Interviewer: What is the target?

Designer: It is a bacterial AraC-like DNA-binding protein, possibly just one domain of it. The binder is a 93-residue minibinder.

Interviewer: Here is the target sequence: MPDQEFPKLYLYRRIVQAKLFIDAHSAERIDATDIADEACYSKYHFIRTFRDIYGKTPHQYLTAVRVDKAKALLETGMPVTEVCLSVGFDSLGSFTGLFKRRTGVTPSTFQRERLARRQRMDKAPLSFVPGCFAALYSGRENSNTREAT

And here is the starting binder: DNDDDDIFVVPVPPNDAESIIVEVVDPGGRLERFVLFVKRKGNTLTVRVDDGEYTFKFSRDKVVVISLGDLELIIFVDDDNNVVIIVSPARRR

The predicted pose of the binder on its target:
């Protein structure tokens, strides 16, 4: 076999490029096989090296990025079916199952709990005594708050 | 877009210390410049970006991955026994 076990720099640049591609294109229809495509090395070697560097295979990393983006969208109130498609999943069942495996709850439960938490904070803002509102400290205007100066 | 613009490669000479300007393109297309300090002493490497600093021992068989601020560094020894650092932006989304 040729002795070019191959330059590490080329391999590691391709690994970084794949990770950056996933970061930028996670919502598109991409296949973990396509992510490993075009590497000079075997697909197995690419996937293993990616995992050694990032702790996840390319497919696992893509899934993690999609779940992170899904959490953010759910917190805006976007309907769960729309979130599923927006982060690149092909089916609601796959999305729901994977989301629950990764976060412990279904997307709809996650959304409901996060929106309820926000609503509680809006309705019962804690403990600002109104006279100490401090106008936000903005001018440092009053010292009651401390000595600030 | 083409990810080559997001990656900067730094070869590290033995027993040397230098500050290197690293340029990466962030996801919005803006060129950002960082000062990367690198000091190599034997098989020990120190890297610093802004206020973040790491010192560690490197070896031919090991790849080290470090996040420093807005950058991710992948550090390894190439086939010619040079220490090489690949610098890329860290994920922010």
């Amino acid at each position: 076999m040729p002795d070019q076990e191959f330059p590490k720099l080329y391999l590691y640049r391709r690994i970084v490029q794949a990770k950056l591609f996933i970061d930028a294109h996670s919502a598109e229809r991409i296949d973990a096989t396509d992510i490993a495509d075009e590497a000079c090395y075997s697909k197995y070697h690419f996937i293993r090296t990616f995992r050694d560097i990032y702790g996840k295979t390319p497919h696992q990393y893509l899934t993690a990025v999609r779940v992170d983006k899904a959490k953010a969208l759910l917190e805006t109130g976007m309907p769960v079916t729309e979130v599923c498609l927006s982060v690149g999943f092909d089916s609601l069942g796959s999305f729901t199952g994977l989301f629950k495996r990764r976060t412990g709850v279904t997307p709809s439960t996650f959304q409901r709990e996060r929106l309820a938490r926000r609503q509680r904070m809006d309705k019962a803002p804690l403990s600002f005594v109104p006279g100490c509102f401090a106008a936000l400290y903005s001018g440092r205007e009053n010292s009651n708050t401390r000595e600030a100066t | 877009d083409n990810d080559d613009d997001d990656i900067f490669v730094v070869p590290v000479p033995p027993n040397d210390a230098e500050s290197i300007i690293v340029e990466v393109v962030d996801p919005g297309g803006r060129l950002e410049r960082f000062v990367l300090f690198v000091k190599r002493k034997g098989n020990t490497l120190t890297v610093r970006v802004d206020d973040g600093e790491y010192t560690f021992k490197f070896s031919r068989d090991k790849v080290v991955v470090i996040s420093l601020g807005d950058l991710e560094l992948i550090i390894f020894v190439d086939d010619d026994n040079n220490v090489v650092i690949i610098v890329s932006p860290a994920r922010r989304r």

Where do they meet?

Designer: On a helical face of the target. Leu9, Tyr12, Val16, Leu20, Phe21, Ile53 and Tyr54 offer greasy surface, with charged residues such as Arg13, Lys19, Asp23 and Asp68 nearby. The binder presents several strands and loops. All structures and binding changes here come from a model's assessment of each variant's interface, and none is measured.

Interviewer: What happens with asparagine in place of the binder's Phe76?

Designer: Phe76, on the seventh strand, rests against the target's Lys8, Leu9 and Tyr12. The variant is predicted to bind far more weakly, and the model cannot place it reliably. A small polar amide probably cannot cover that patch as the ring does.

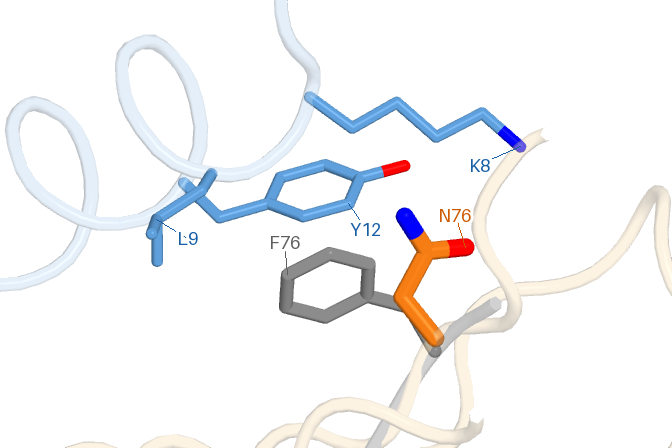
Asparagine in place of Phe76, laid onto the earlier pose near the target's Lys8, Leu9 and Tyr12, with the old side chain gray, the new one orange and target residues blue. In every panel, a dashed line is a polar contact in that particular model; the description keeps to bonds found in a majority of the models.

Interviewer: And phenylalanine in place of Asp3?

Designer: Asp3, in the binder's N-terminal loop, only grazes the target's Gln17, Leu20 and Phe21. The modelled interface improves, and this becomes the running best. Phe3 lies against the target's Leu20, Phe21 and Ala24, so the gain likely comes from covering nonpolar surface that suits a carboxylate poorly. Elsewhere, the binder's Glu72 trades its salt bridge to the target's Lys19 for a hydrogen bond to Tyr54.

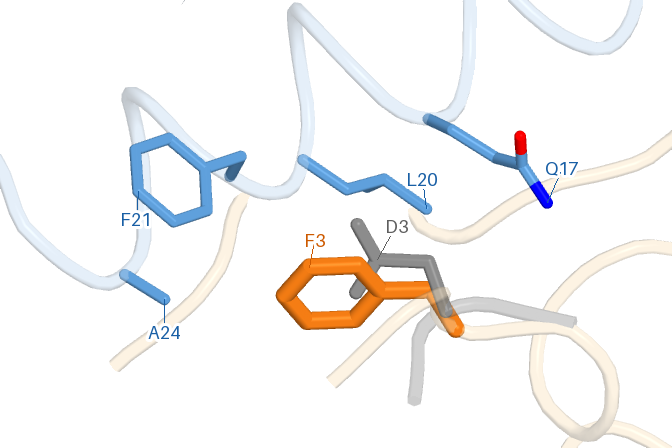
Phenylalanine in place of Asp3, with the target's Gln17, Leu20, Phe21 and Ala24.

Interviewer: What about asparagine in place of Asp4, together with leucine in place of Ile7?

Designer: Both are in that same loop. Asp4 forms a salt bridge with the target's Arg13 and a hydrogen bond with Gln17, while Ile7 nestles among Arg13, Val16, Gln17 and Leu20. The calculation disfavors the pair. The pose shifts, Asn4 keeps only a backbone hydrogen bond to Gln17, Leu7 misses Leu20, and the binder's Phe3 leaves Leu20 and Ala24. Either the lost charge or the altered branching could be unseating the loop.

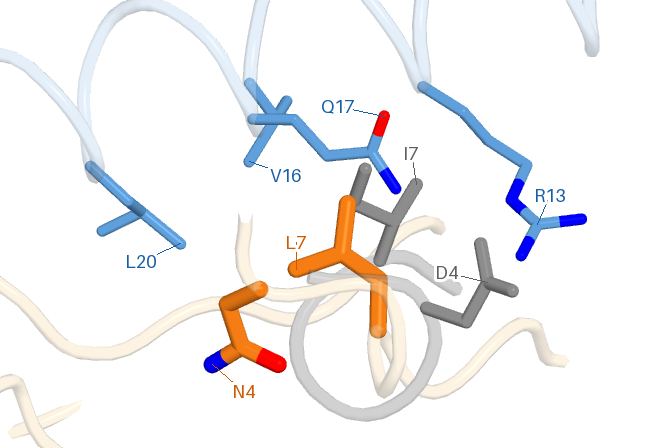
Asparagine in place of Asp4 and leucine in place of Ile7, with the target's Arg13, Val16, Gln17 and Leu20.

Interviewer: How does the binder fare with arginine in place of Lys41 and tyrosine in place of Arg91?

Designer: Lys41, on the third strand, has no lasting contact with the target. Arg91, in the C-terminal loop, only brushes the target's Lys19 and Asp23 in the running best. This variant is predicted to bind more tightly, and both mutations carry forward. In a shifted pose, Tyr91 leans on Asp23, while Arg41 stays clear of the target. The ring is the likelier contributor, though this variant cannot separate the two.

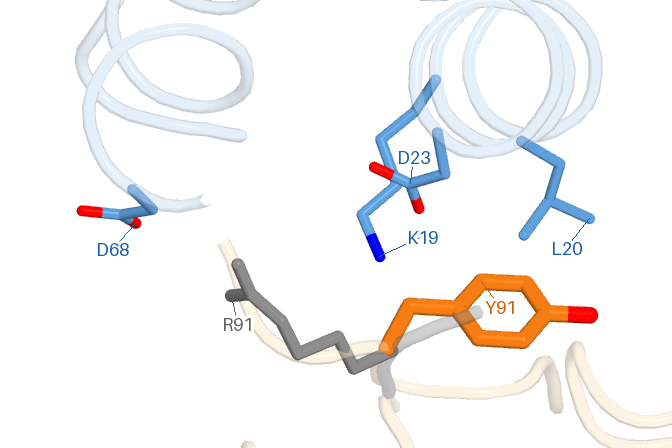
Tyrosine in place of Arg91, with the target's Lys19, Leu20, Asp23 and Asp68.

Interviewer: Suppose we put aspartate in place of Val63.

Designer: That binder loop residue sits against the target's Tyr12. The modelled interface deteriorates sharply, leaving no trustworthy pose. Pressing a charge against an aromatic ring probably costs it water without supplying a partner.

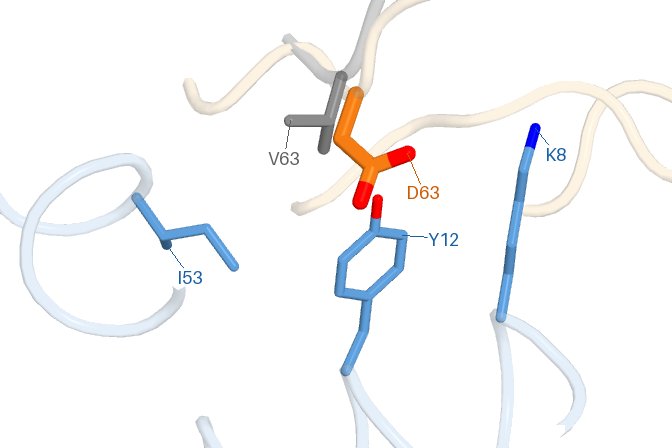
Aspartate in place of Val63, laid onto the earlier pose near the target's Lys8, Tyr12 and Ile53.

Interviewer: And lysine in place of Glu72?

Designer: Glu72, on the binder's seventh strand, forms a salt bridge with the target's Lys19 in the running best. The mutation is predicted to be strongly deleterious. The binder adopts a different pose, where Lys72 finds no stable partner. Reversing the charge plausibly turns attraction to Lys19 into repulsion.

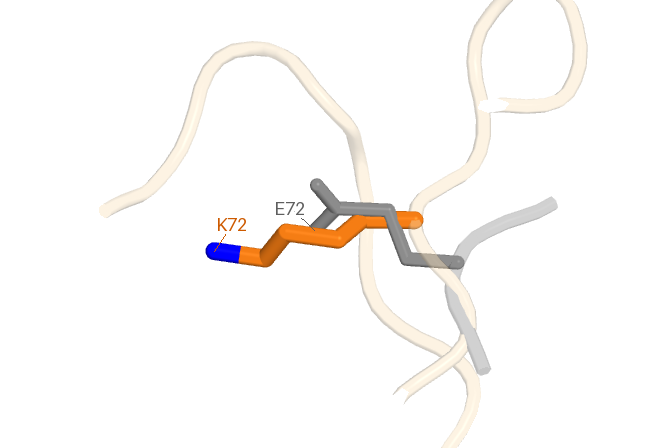
Lysine in place of Glu72, with the old binder laid onto the new pose and no target residue near enough to draw.

Interviewer: What about serine in place of Asp4, with valine in place of Ile7?

Designer: The binder's Asp4 still pairs with the target's Arg13 and Gln17, and Ile7 touches those two plus Val16 and Leu20. These mutations are predicted to weaken binding. The pose moves, Ser4 holds nothing consistently, and Val7 reaches only Arg13 and Val16. The binder's Phe3 again slips off Leu20 and Ala24. Shorter side chains may anchor the loop less well, but neither mutation can be blamed individually.

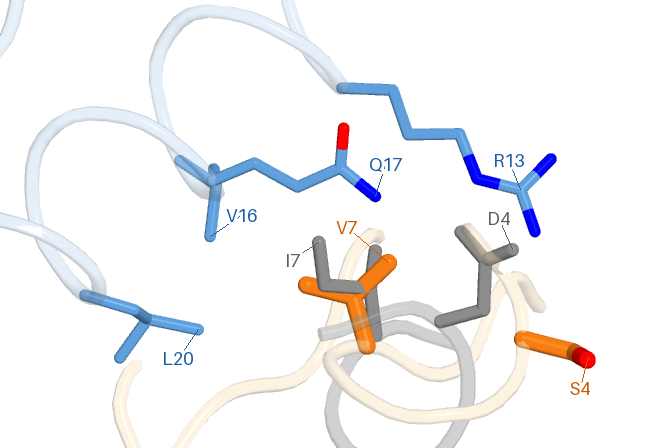
Serine in place of Asp4 and valine in place of Ile7, with the target's Arg13, Val16, Gln17 and Leu20.

Interviewer: What does leucine in place of Ile74 do?

Designer: Ile74, on the binder's seventh strand, contacts the target's Tyr12 and Ile53. The calculation favors the mutation, making this the running best. Leu74 keeps both contacts and adds Val16. As the pose adjusts, the binder's Val63 reaches Ile53, and its Val65 moves from Ile53 to Tyr54. Leucine branches farther from the backbone, which may fit this hydrophobic patch better.

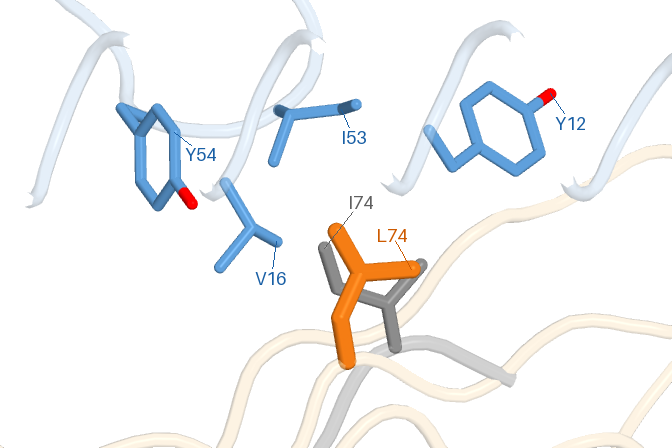
Leucine in place of Ile74, with the target's Tyr12, Val16, Ile53 and Tyr54.

Interviewer: And histidine in place of Asp80?

Designer: Asp80 is in a binder loop with no persistent target contact. The variant is predicted to bind much more weakly. His80 makes no steady contact either, but the pose shifts, and the binder's Asp4, Glu72 and Tyr91 lose hydrogen bonds to the target's Gln17, Tyr54 and Asp68, respectively. The contacts do not explain why this mutation has such reach.

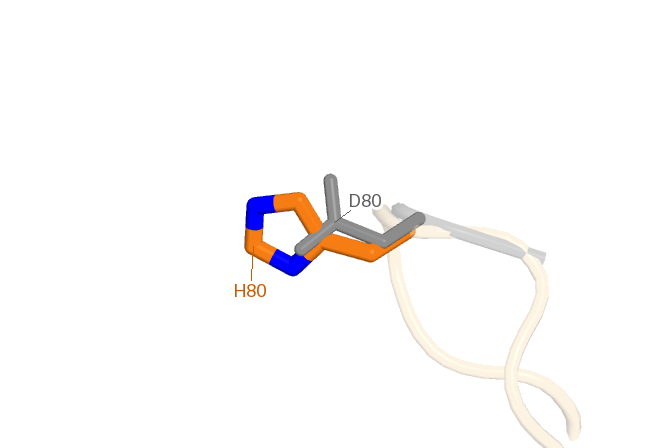
Histidine in place of Asp80, with the old binder laid onto the new pose and no target residue close enough to show.

Interviewer: How about leucine in place of Phe56?

Designer: Phe56, on the binder's fifth strand, does not engage the target steadily. The mutation is predicted to be neutral, so the running best stands. Leu56 also stays out of the interface, which probably explains the tolerance.

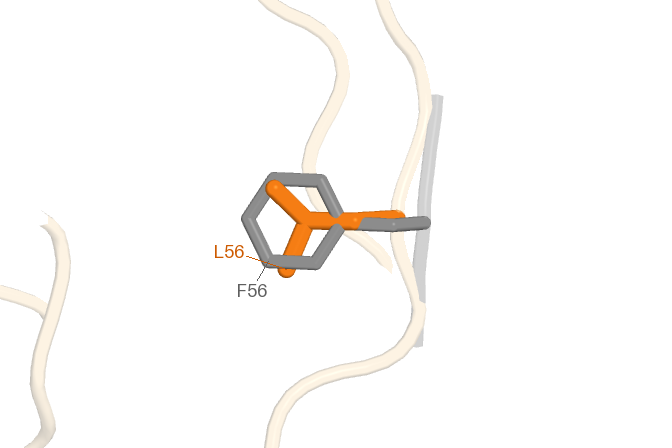
Leucine in place of Phe56, with the old binder laid onto the new pose and no target residue within drawing range.

Interviewer: What happens with arginine in place of Tyr91?

Designer: The binder's Tyr91 now lies against the target's Asp23, Val65 and Asp68, and hydrogen-bonds to Asp68. The modelled interface deteriorates greatly. Arg91 does form salt bridges with both aspartates and a hydrogen bond with the target's Tyr61. However, the binder's Arg93 loses contacts with Asp68 and Glu75, and its Glu72 loses the bond to Tyr54. Tyrosine may seat the tail in a way that the added salt bridges cannot make up for. Since Arg41 is still present, this also supports crediting Tyr91 for the earlier gain.

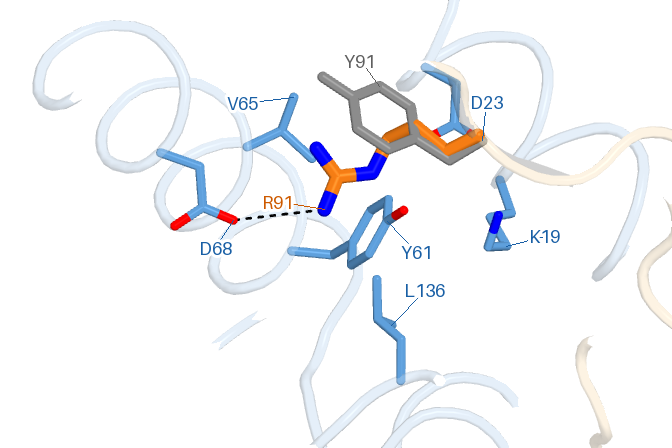
Arginine in place of Tyr91, with the old binder laid onto the new pose, near the target's Lys19, Asp23, Tyr61, Val65, Asp68 and Leu136.

Interviewer: And aspartate in place of Tyr91?

Designer: That replaces the same ring over the target's Asp23, Val65 and Asp68. It is heavily disfavored by the calculation. Asp91 puts a negative charge near Asp23, and the binder's Arg93 lets go of Asp68. Repulsion likely contributes, but since both charges fare badly here, losing the tyrosine may be the shared cause.

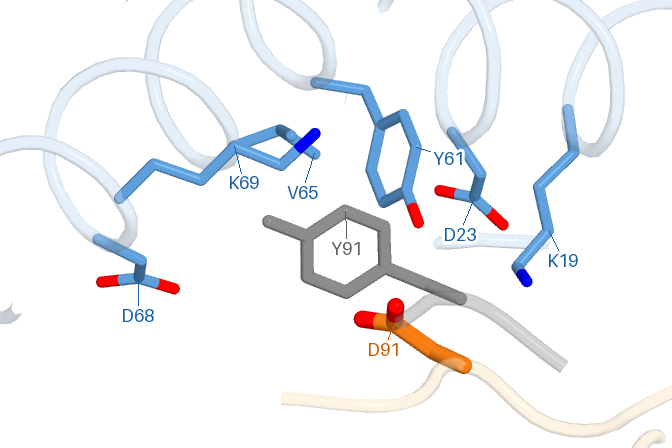
Aspartate in place of Tyr91, with the target's Lys19, Asp23, Tyr61, Val65, Asp68 and Lys69.

Interviewer: What about tyrosine in place of Phe56?

Designer: The binder's Phe56 has no regular partner on the target. Predicted binding is essentially unchanged, and the mutation is not kept. Tyr56 just skims the target's Asn144. The binder's Glu72 and Tyr91 pick up contacts with the target's Tyr137 and Leu136, respectively, with no evident benefit. Position 56 seems peripheral to binding.

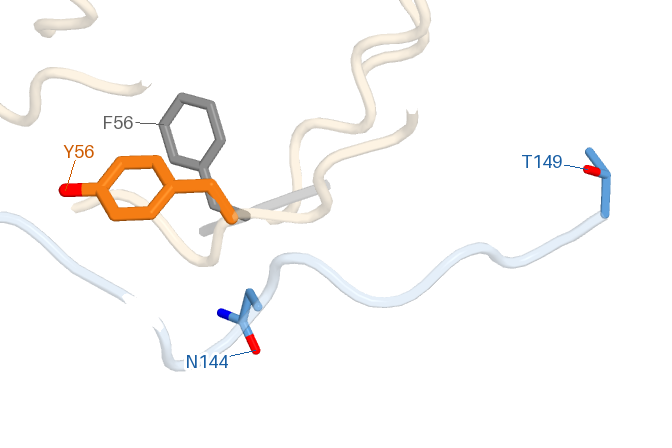
Tyrosine in place of Phe56, with the target's Asn144 and Thr149.

Interviewer: And histidine in place of Phe3?

Designer: The binder's Phe3 covers the target's Leu20, Phe21 and Ala24. This variant is predicted to bind more weakly. His3 retains Leu20 and Phe21 but misses Ala24. A smaller, more polar ring probably covers this patch less well, consistent with phenylalanine's advantage over aspartate.

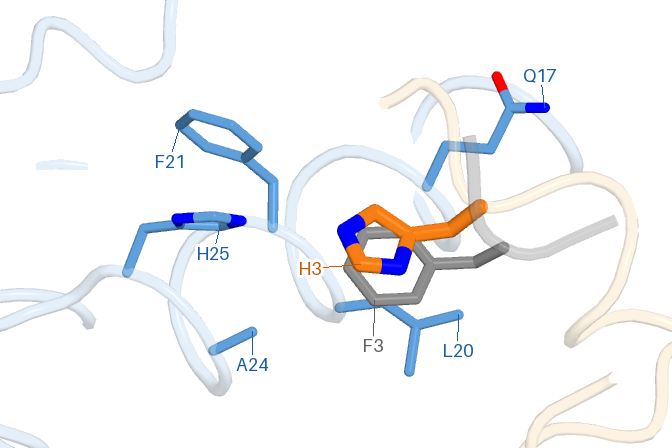
Histidine in place of Phe3, with the target's Gln17, Leu20, Phe21, Ala24 and His25.

Interviewer: What about methionine in place of Phe56, along with asparagine in place of Phe76?

Designer: The binder's Phe56 lies outside the interface, while Phe76 rests on the target's Lys8, Leu9 and Tyr12. The pair is predicted to weaken binding severely. Met56 makes no lasting contact, and in the shifted pose Asn76 touches only Tyr12. The neighboring Val77 loses its backbone hydrogen bond to the target's Lys8. Asn76 is the likely cause, as it is also strongly disfavored alone in the starting binder.

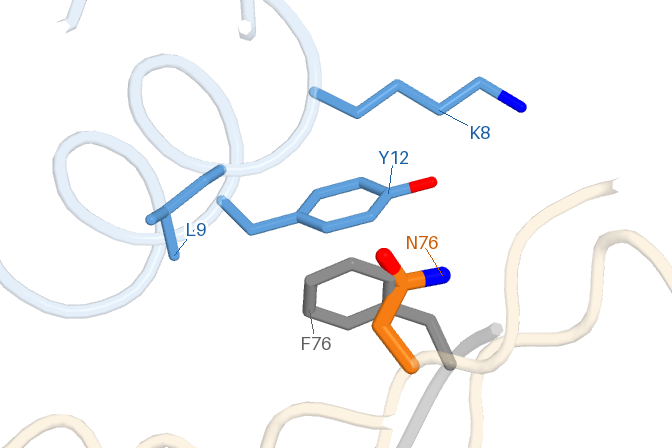
Asparagine in place of Phe76, with the target's Lys8, Leu9 and Tyr12.

Interviewer: Which design comes out best overall?

Designer: The one carrying Phe3, Arg41, Leu74 and Tyr91. It is predicted to bind far more tightly than the start, and the model is confident about its interface.

Its sequence is: DNFDDDIFVVPVPPNDAESIIVEVVDPGGRLERFVLFVKRRGNTLTVRVDDGEYTFKFSRDKVVVISLGDLELLIFVDDDNNVVIIVSPAYRR

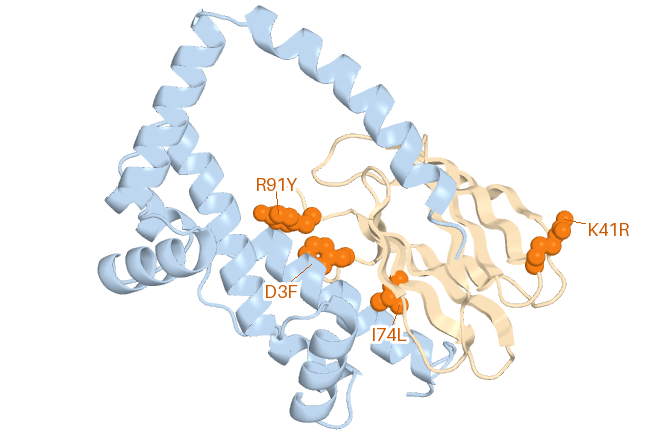
The whole final complex, with the target pale blue, the binder pale orange and the side chains that differ from the start as orange spheres.

Interviewer: So what does this target want from a binder?

Designer: The predictions favor broad nonpolar coverage of its helices. That means the binder's Phe76 over the target's Leu9 and Tyr12, Val63 and Leu74 around Tyr12 and Ile53, and Phe3 over Leu20, Phe21 and Ala24. They favor the binder's Glu72 opposite the target's Lys19, and Asp4 and Ile7 along Arg13 and Gln17, although those two are only assessed together. At binder position 91, they prefer tyrosine to arginine or aspartate, even beside acidic target residues.

They disfavor polar or charged replacements at binder positions 3, 63 and 76, a positive charge at 72, and histidine at 80, despite its lack of direct contact. Position 56 tolerates leucine or tyrosine, with no predicted gain.